A binder for this site on a bacterial J domain-containing protein has to reconcile two kinds of chemistry. Lysine, arginine and aspartate side chains offer charge pairing, but they lie among tyrosines and aliphatic residues, and covering that nonpolar surface risks burying a charge without a partner. All structures here are computed, and each effect on binding is a judgment drawn from a prediction model's assessment of the interface, not a measurement.

The target sequence is: MQLERCFEILEIKPGADIEEIKAAYRDAVAVWHPDRFASNPRLKKKAEKKLKEINAAYETLLAHQGGTRNKGSTEGETQSNVEAVAELGTRLVLQACHFIVQKMKRL

The starting nanobody is: QVQLVESGGGLVRTGGSLRLSCAASGSTSDILYWKWYRQAPGLQREWIATIFEDGGVGYASSVEGRFTGSRENEETVYLYLNNLEPEDTAVYYCEVTTVDGPRYYWGQGTQVTVSS

Predicted structure:
Amino acid sequence: MQLERCFEILEIKPGADIEEIKAAYRDAVAVWHPDRFASNPRLKKKAEKKLKEINAAYETLLAHQGGTRNKGSTEGETQSNVEAVAELGTRLVLQACHFIVQKMKRL
Amino acid sequence: QVQLVESGGGLVRTGGSLRLSCAASGSTSDILYWKWYRQAPGLQREWIATIFEDGGVGYASSVEGRFTGSRENEETVYLYLNNLEPEDTAVYYCEVTTVDGPRYYWGQGTQVTVSS
């Protein structure tokens, strides 16, 4: 699964650190866990599909946290920079992380 | 890591009640939700209830209205078993799922035996 898609599924910005990723996952599980809908087969089936997607995204992001991400620059702000980096495609940061968000920028 | 210990099982007559406990130790702040399962002799494991951090509980239809799950704190949940029937005889297991690489942890189980 592409990293950019994983951030979209968890509803967080590319470049989120591990604590933000965990918090987003905790929220998504709280909302979508199928056992909340055990008495409604239609909603339960929808929730199962959604949670499967959420779990896959989370596992992908956890695997990538092991190596390549530069953390610590969110203060540098910048979201439009994120798009520009994605456009550059990449260095090896595998996309999304574009999130280099460099401090770059301004300072 | 989380370690789990179930307790509270025993022998009870039809119509009786028990309270099962599941106590966790280790990285308990990482727990997302708790589940109760049971396994009767010769049958596959059956989901019974899921207890969420906010205190919400989802139940299997086979036990809804008779069993009540509750969260005592970050380390302990209960399962209240009421109006027990011989078909409820099983080993009851607690499971947790944690946020760290969604891991499942199981206890050793506690035996519930319901006599006629």

Residues are numbered sequentially along each chain, not by an antibody scheme. Each trial is built on, and compared with, the best design so far, called the template.

Trial 1 makes the swap V99I in CDR3, where Val99 rests against target Lys22 and forms a backbone hydrogen bond with target Tyr58. Computed binding goes up, and the variant becomes the template. Ile99 keeps these contacts and also reaches target Tyr25, so its extra carbon probably covers more nonpolar surface. As the pose shifts, binder Trp47 gains a hydrogen bond to target Asp35 and binder Trp106 meets target Lys103, while binder Leu32 leaves Tyr25.

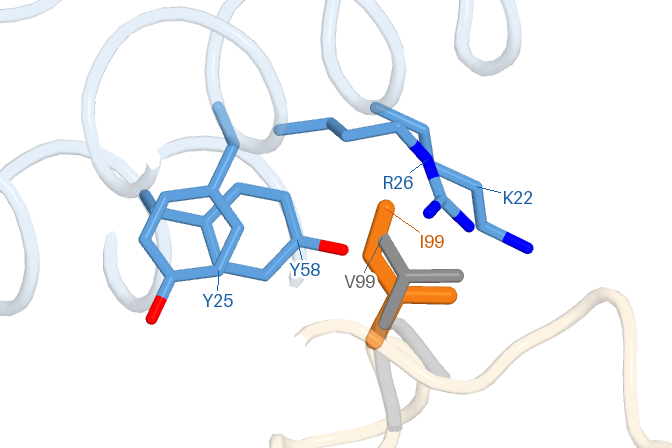
V99I near target Lys22, Tyr25, Arg26 and Tyr58, with the old binder laid onto the new pose, the old side chain gray, the new one orange and target residues blue. The close-ups each come from a single predicted structure, whose polar contacts are dashed; only those that persist from model to model count as bonds in the text.

Trial 2 tests L32Q in CDR1, replacing a leucine that lies against target Arg26. The variant ranks far worse. Gln32 only grazes target Tyr25, Arg26 and Val29, and the new contacts of binder Trp47 and Trp106 disappear. A polar amide seems a poor match for the ring and aliphatic carbons of this patch.

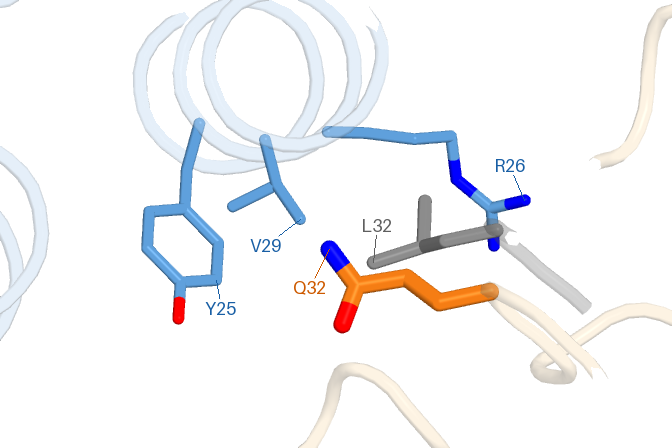
L32Q beside target Tyr25, Arg26 and Val29.

In trial 3, D54Y replaces the CDR2 aspartate that forms a salt bridge with target Arg36. The swap is expected to hurt. Tyr54 finds no lasting contact, and binder Trp106 again leaves the target. The likely cost is the charge pair, which a neutral ring cannot reproduce.

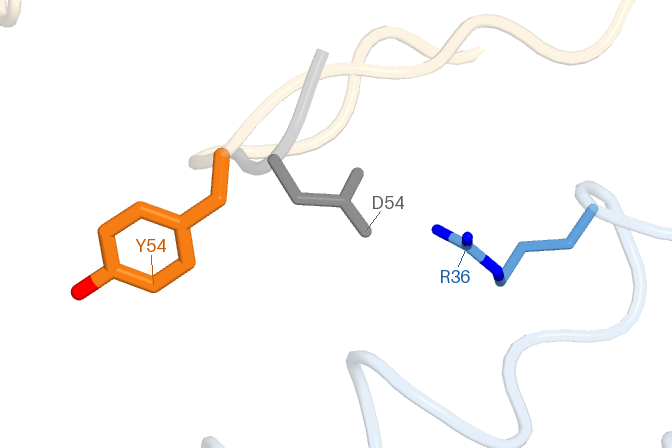
D54Y with target Arg36.

Trial 4 combines T97W and G101P in CDR3. Thr97 has no stable contact, and Gly101 merely brushes target Glu59 and Leu62. The pair ranks better and is carried forward. Trp97 hydrogen-bonds to target Tyr25, while Pro101 makes no steady contact. Binder Leu32 now meets target Tyr25 and Val29, and Ile99 settles against target Tyr58, although the Trp106 contact and the backbone bonds from binder Ser29 and Ile31 to target Arg26 are lost. The indole may extend the interface and the proline may stiffen the loop, but this trial cannot separate them.

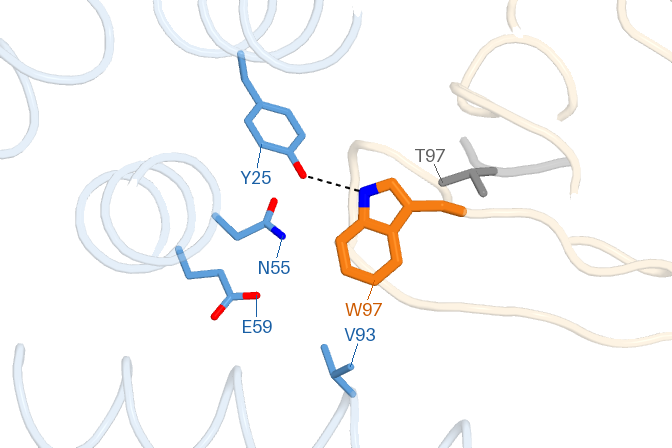
T97W among target Tyr25, Asn55, Glu59 and Val93.

Trial 5 pairs F52Y in CDR2 with Y105G in CDR3. Phe52 sits against target His33, Asp35 and Arg36, whereas Tyr105 has no persistent contact. By the model, the variant is far less likely to bind. No reliable pose emerges, so contacts cannot explain the result. The added hydroxyl could disturb the interface, or glycine could loosen CDR3.

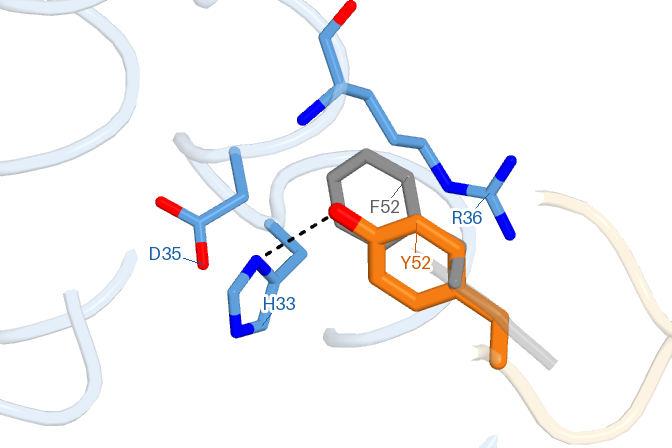
F52Y near target His33, Asp35 and Arg36.

Trial 6 joins F52Y to E53T and P102Y. Besides Phe52, this alters Glu53 in CDR2, which pairs with target Arg26, and Pro102 in CDR3, which lies against target Tyr58 and Leu62. The predicted effect is strongly negative. Tyr52 hydrogen-bonds to target His33 but leaves Asp35, Thr53 hardly reaches Arg26, and Tyr102 moves to target Ala86 and Glu87. Binder Trp97 and Tyr104 meet target Arg91, and the hydrogen bonds of Trp97 and Ile99 break. A lost salt bridge and a displaced CDR3 probably outweigh the new contacts.

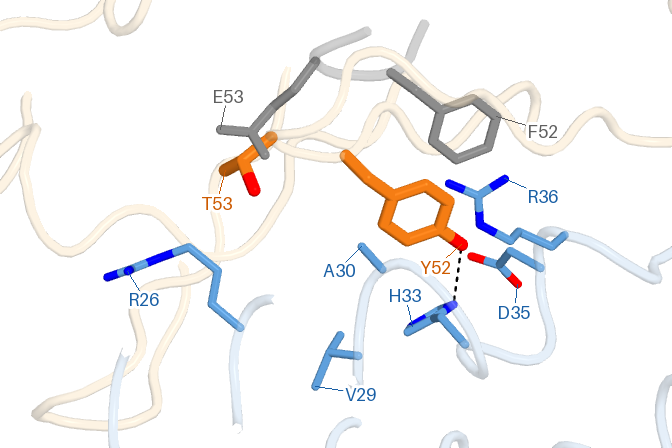
F52Y and E53T with target Arg26, Val29, Ala30, His33, Asp35 and Arg36.

Trial 7 introduces S29E in CDR1 with E95V and T98D in CDR3. Ser29 only skims target Arg26, and neither Glu95 nor Thr98 holds a contact. Computed binding rises, and all three swaps enter the template. Glu29 forms a backbone hydrogen bond with Arg26, while Val95 and Asp98 stay off the target. Salt bridges appear elsewhere, from binder Asp30 to target Lys22 and from binder Asp100 to target Arg69. The benefit may come indirectly from the adjusted pose or added negative charge, and no single swap can be credited.

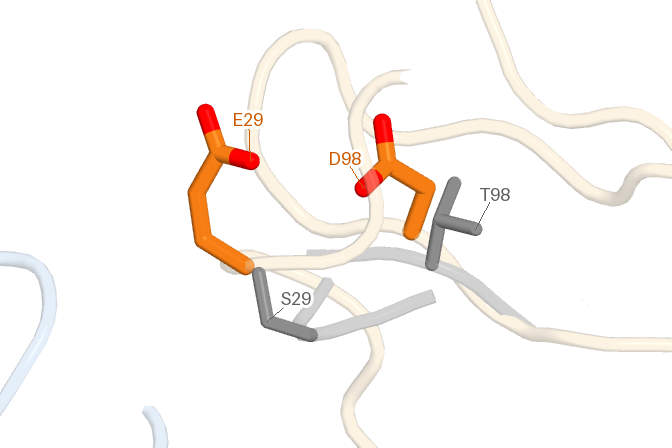
Close-up of S29E and T98D, with no target residue near enough to be drawn.

Trial 8 applies Y33R, F52Y and D54Y. Tyr33 in CDR1 contacts target Val29 and hydrogen-bonds to target His33, Phe52 covers the neighboring His33, Asp35 and Arg36, and Asp54 pairs with Arg36. The variant ranks far worse. The model cannot place it with confidence, leaving the cause uncertain. Trading a ring for a cation while removing an acid plausibly suits this arginine-bearing surface badly.

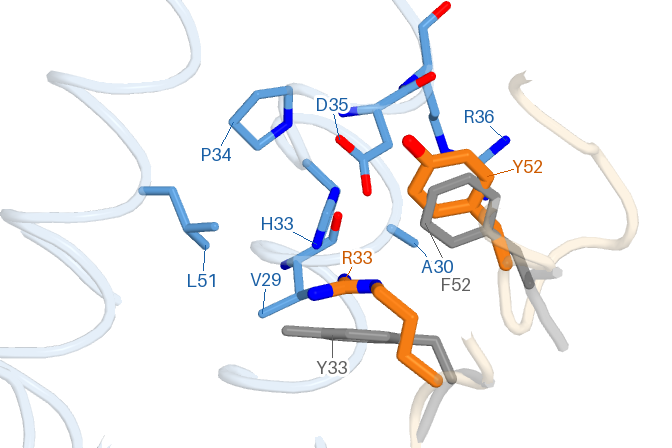
F52Y and Y33R laid onto the earlier design's pose, near target Val29, His33, Asp35 and Arg36.

Trial 9 makes D30I, L32T and Y104I. Asp30 pairs with target Lys22, Leu32 spans target Tyr25, Arg26 and Val29, and Tyr104 in CDR3 has no regular contact. Computed binding drops sharply. Ile30 is disengaged, Ile104 remains so, and Thr32 retains only Arg26. The hydrogen bonds of binder Glu29 and Trp47 go, as does the link from Asp100 to target Arg69. As with glutamine, a more polar residue at position 32 covers the patch less well, though the missing Asp30 charge may also matter.

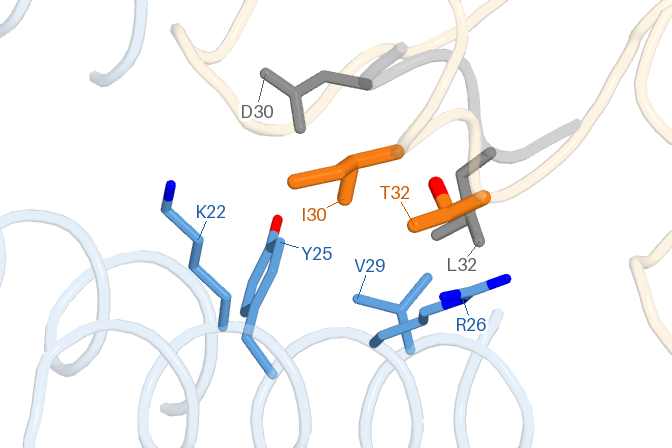
L32T and D30I beside target Lys22, Tyr25, Arg26 and Val29.

In trial 10, K35Y in CDR1 and T50N in CDR2 change two partners of target Asp35. Binder Lys35 forms a salt bridge with it, and Thr50 lies against it and supplies a hydrogen bond. The swaps are expected to hurt greatly. No dependable pose is found, so the explanation is tentative: the target carboxylate may need its countercharge and a closely fitted donor.

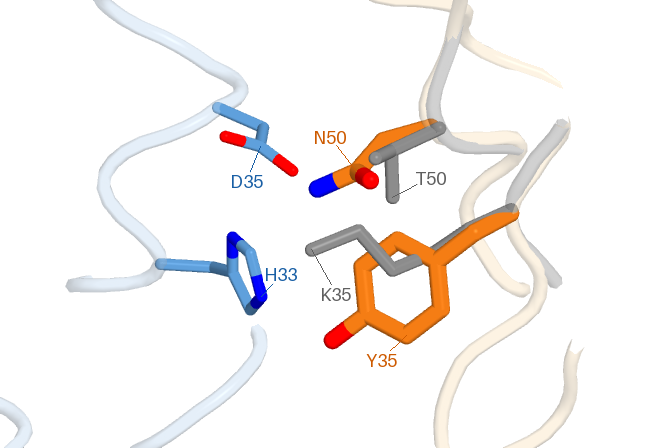
K35Y and T50N laid onto the earlier design's pose, with target His33 and Asp35.

Trial 11 tests F52Y alone, adding a hydroxyl to the ring that contacts target His33, Asp35 and Arg36. The predicted effect is negative. Tyr52 stays against His33 and Arg36 and hydrogen-bonds to the Arg36 backbone, but it loses Asp35. Accommodating the hydroxyl seems to cost more in fit than the bond returns. The swap may thus contribute to the larger declines in trials 5, 6 and 8 without accounting for them fully.

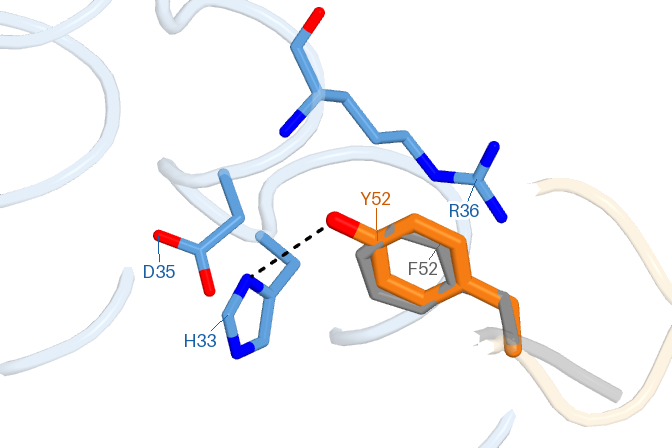
F52Y alongside target His33, Asp35 and Arg36.

Trial 12 combines E29S, D54E and W97H. Glu29 bonds through its backbone to target Arg26, Asp54 pairs with target Arg36, and Trp97 hydrogen-bonds to target Tyr25. The model finds this variant less likely to bind. Ser29 and Glu54 preserve their predecessors' interactions, and binder Ile31 regains its backbone bond to Arg26. His97 touches Tyr25 without the hydrogen bond, which makes it the likeliest cause, though it is not isolated here.

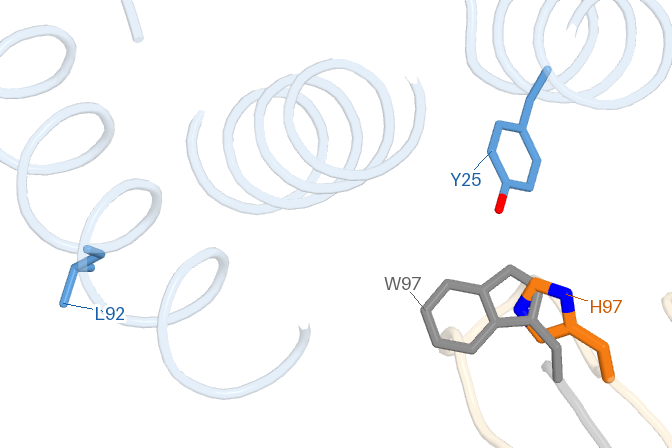
W97H with target Tyr25 and Leu92.

Trial 13, E29D, shortens the acidic residue whose backbone bonds to target Arg26. Computed binding is essentially unchanged, and the template keeps Glu29. Asp29 makes the same bond, as expected of an interaction that does not use the side chain.

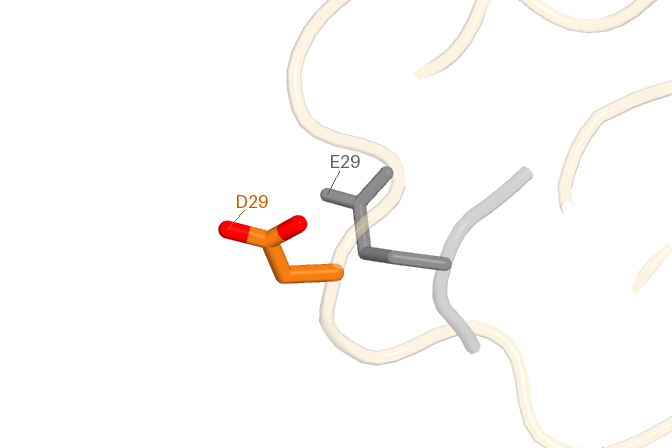
Close-up of E29D, with no target residue within drawing range.

Trial 14 uses F52T to replace the ring against target His33, Asp35 and Arg36 with a small polar group. It ranks worse. Thr52 has no sustained contact, and binder Tyr33 loses its hydrogen bond to target His33. Taken with the tyrosine result, this suggests that the position needs a ring's bulk without an added hydroxyl.

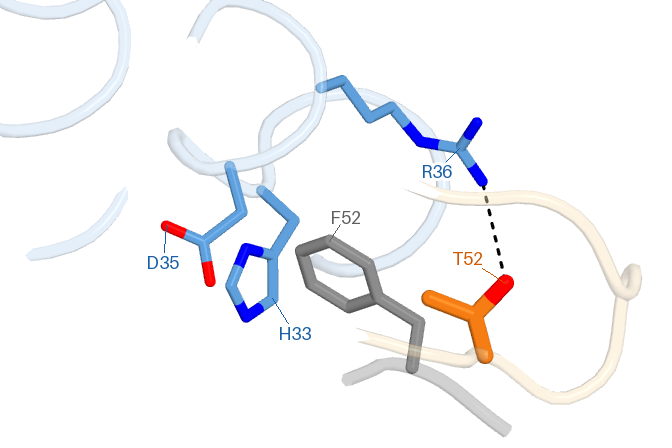
F52T near target His33, Asp35 and Arg36.

Trial 15 isolates W97H, changing only the tryptophan bonded to target Tyr25. Computed binding goes down. His97 again contacts Tyr25 without a hydrogen bond, and the returning backbone bond from binder Ile31 to target Arg26 does not compensate. The smaller ring probably lacks the indole's reach, and this swap could suffice to explain trial 12.

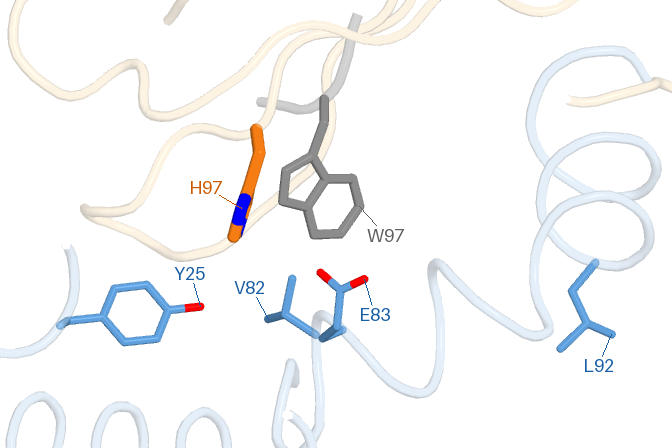
W97H among target Tyr25, Val82, Glu83 and Leu92.

Trial 16 couples D30I with W97M, replacing the residues that pair with target Lys22 and hydrogen-bond to target Tyr25, respectively. The combination is expected to hurt. Ile30 leans on target Arg26, and Met97 scarcely meets Tyr25. Binder Asp100 gains contact with target Leu62, but Glu29 loses its backbone bond, Leu32 leaves target Val29, and Ile99 no longer nestles against target Tyr58. Nonpolar bulk appears to be a poor substitute for the polar interactions removed.

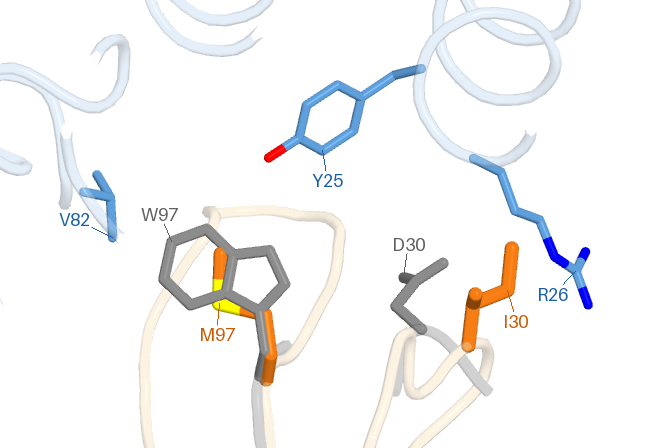
W97M and D30I near target Tyr25, Arg26 and Val82, with the old binder laid onto the new pose.

Trial 17 makes W97I and I99T. Trp97 bonds to target Tyr25, while Ile99 lies among target Lys22, Tyr25, Arg26 and Tyr58. The predicted effect is heavily negative. Ile97 makes no stable contact, and Thr99 keeps only its Tyr25 contact and the backbone bond to Tyr58. Binder Ile31 recovers its bond to Arg26, but Asp100 parts from target Arg69. Shrinking both side chains probably strips much of CDR3's hold around Tyr25.

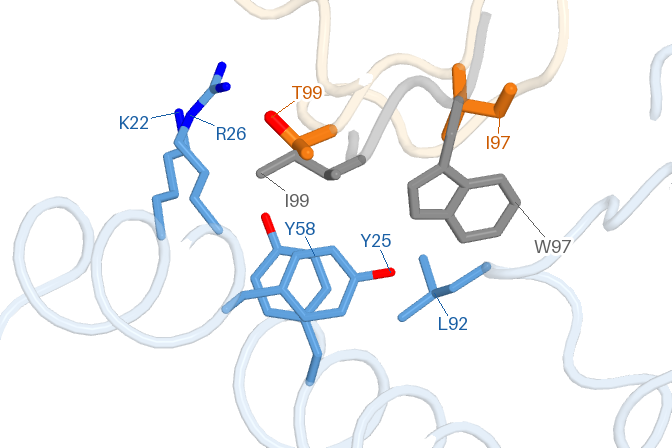
I99T and W97I with target Lys22, Tyr25, Arg26, Tyr58 and Leu92.

The best design overall is the template from trial 7, carrying S29E, E95V, T97W, T98D, V99I and G101P. It ranks far better than the starting nanobody, and its interface is predicted with confidence.

Its sequence is: QVQLVESGGGLVRTGGSLRLSCAASGSTEDILYWKWYRQAPGLQREWIATIFEDGGVGYASSVEGRFTGSRENEETVYLYLNNLEPEDTAVYYCVVWDIDPPRYYWGQGTQVTVSS

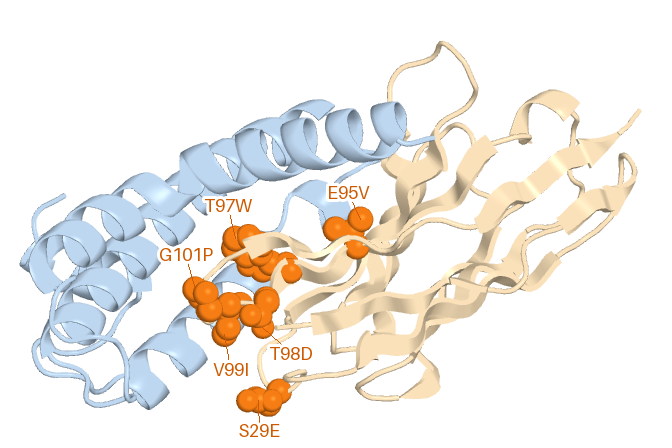
The whole final complex, with the target pale blue, the binder pale orange and side chains that differ from the start as orange spheres.

The predictions favor a binder that covers the helical surface around target Tyr25, Val29 and Tyr58 with sizeable hydrophobic side chains: leucine at position 32, isoleucine at 99 and, at 97, a tryptophan that also hydrogen-bonds to Tyr25. Around target His33, Asp35 and Arg36, they favor phenylalanine at 52 and an acid at 54. The modelled interface also uses binder Tyr33 against His33, binder Lys35, Trp47 and Thr50 around Asp35, Pro102 against Tyr58 and Leu62, and acids at 30, 53 and 100 facing target Lys22, Arg26 and Arg69, although none of these was swapped alone. Position 29 acts through its backbone and accepts either acid. The changes to avoid, by the model, are polar replacements for Leu32 or Phe52, smaller residues at 97, and swaps that take the partner away from a charged target residue.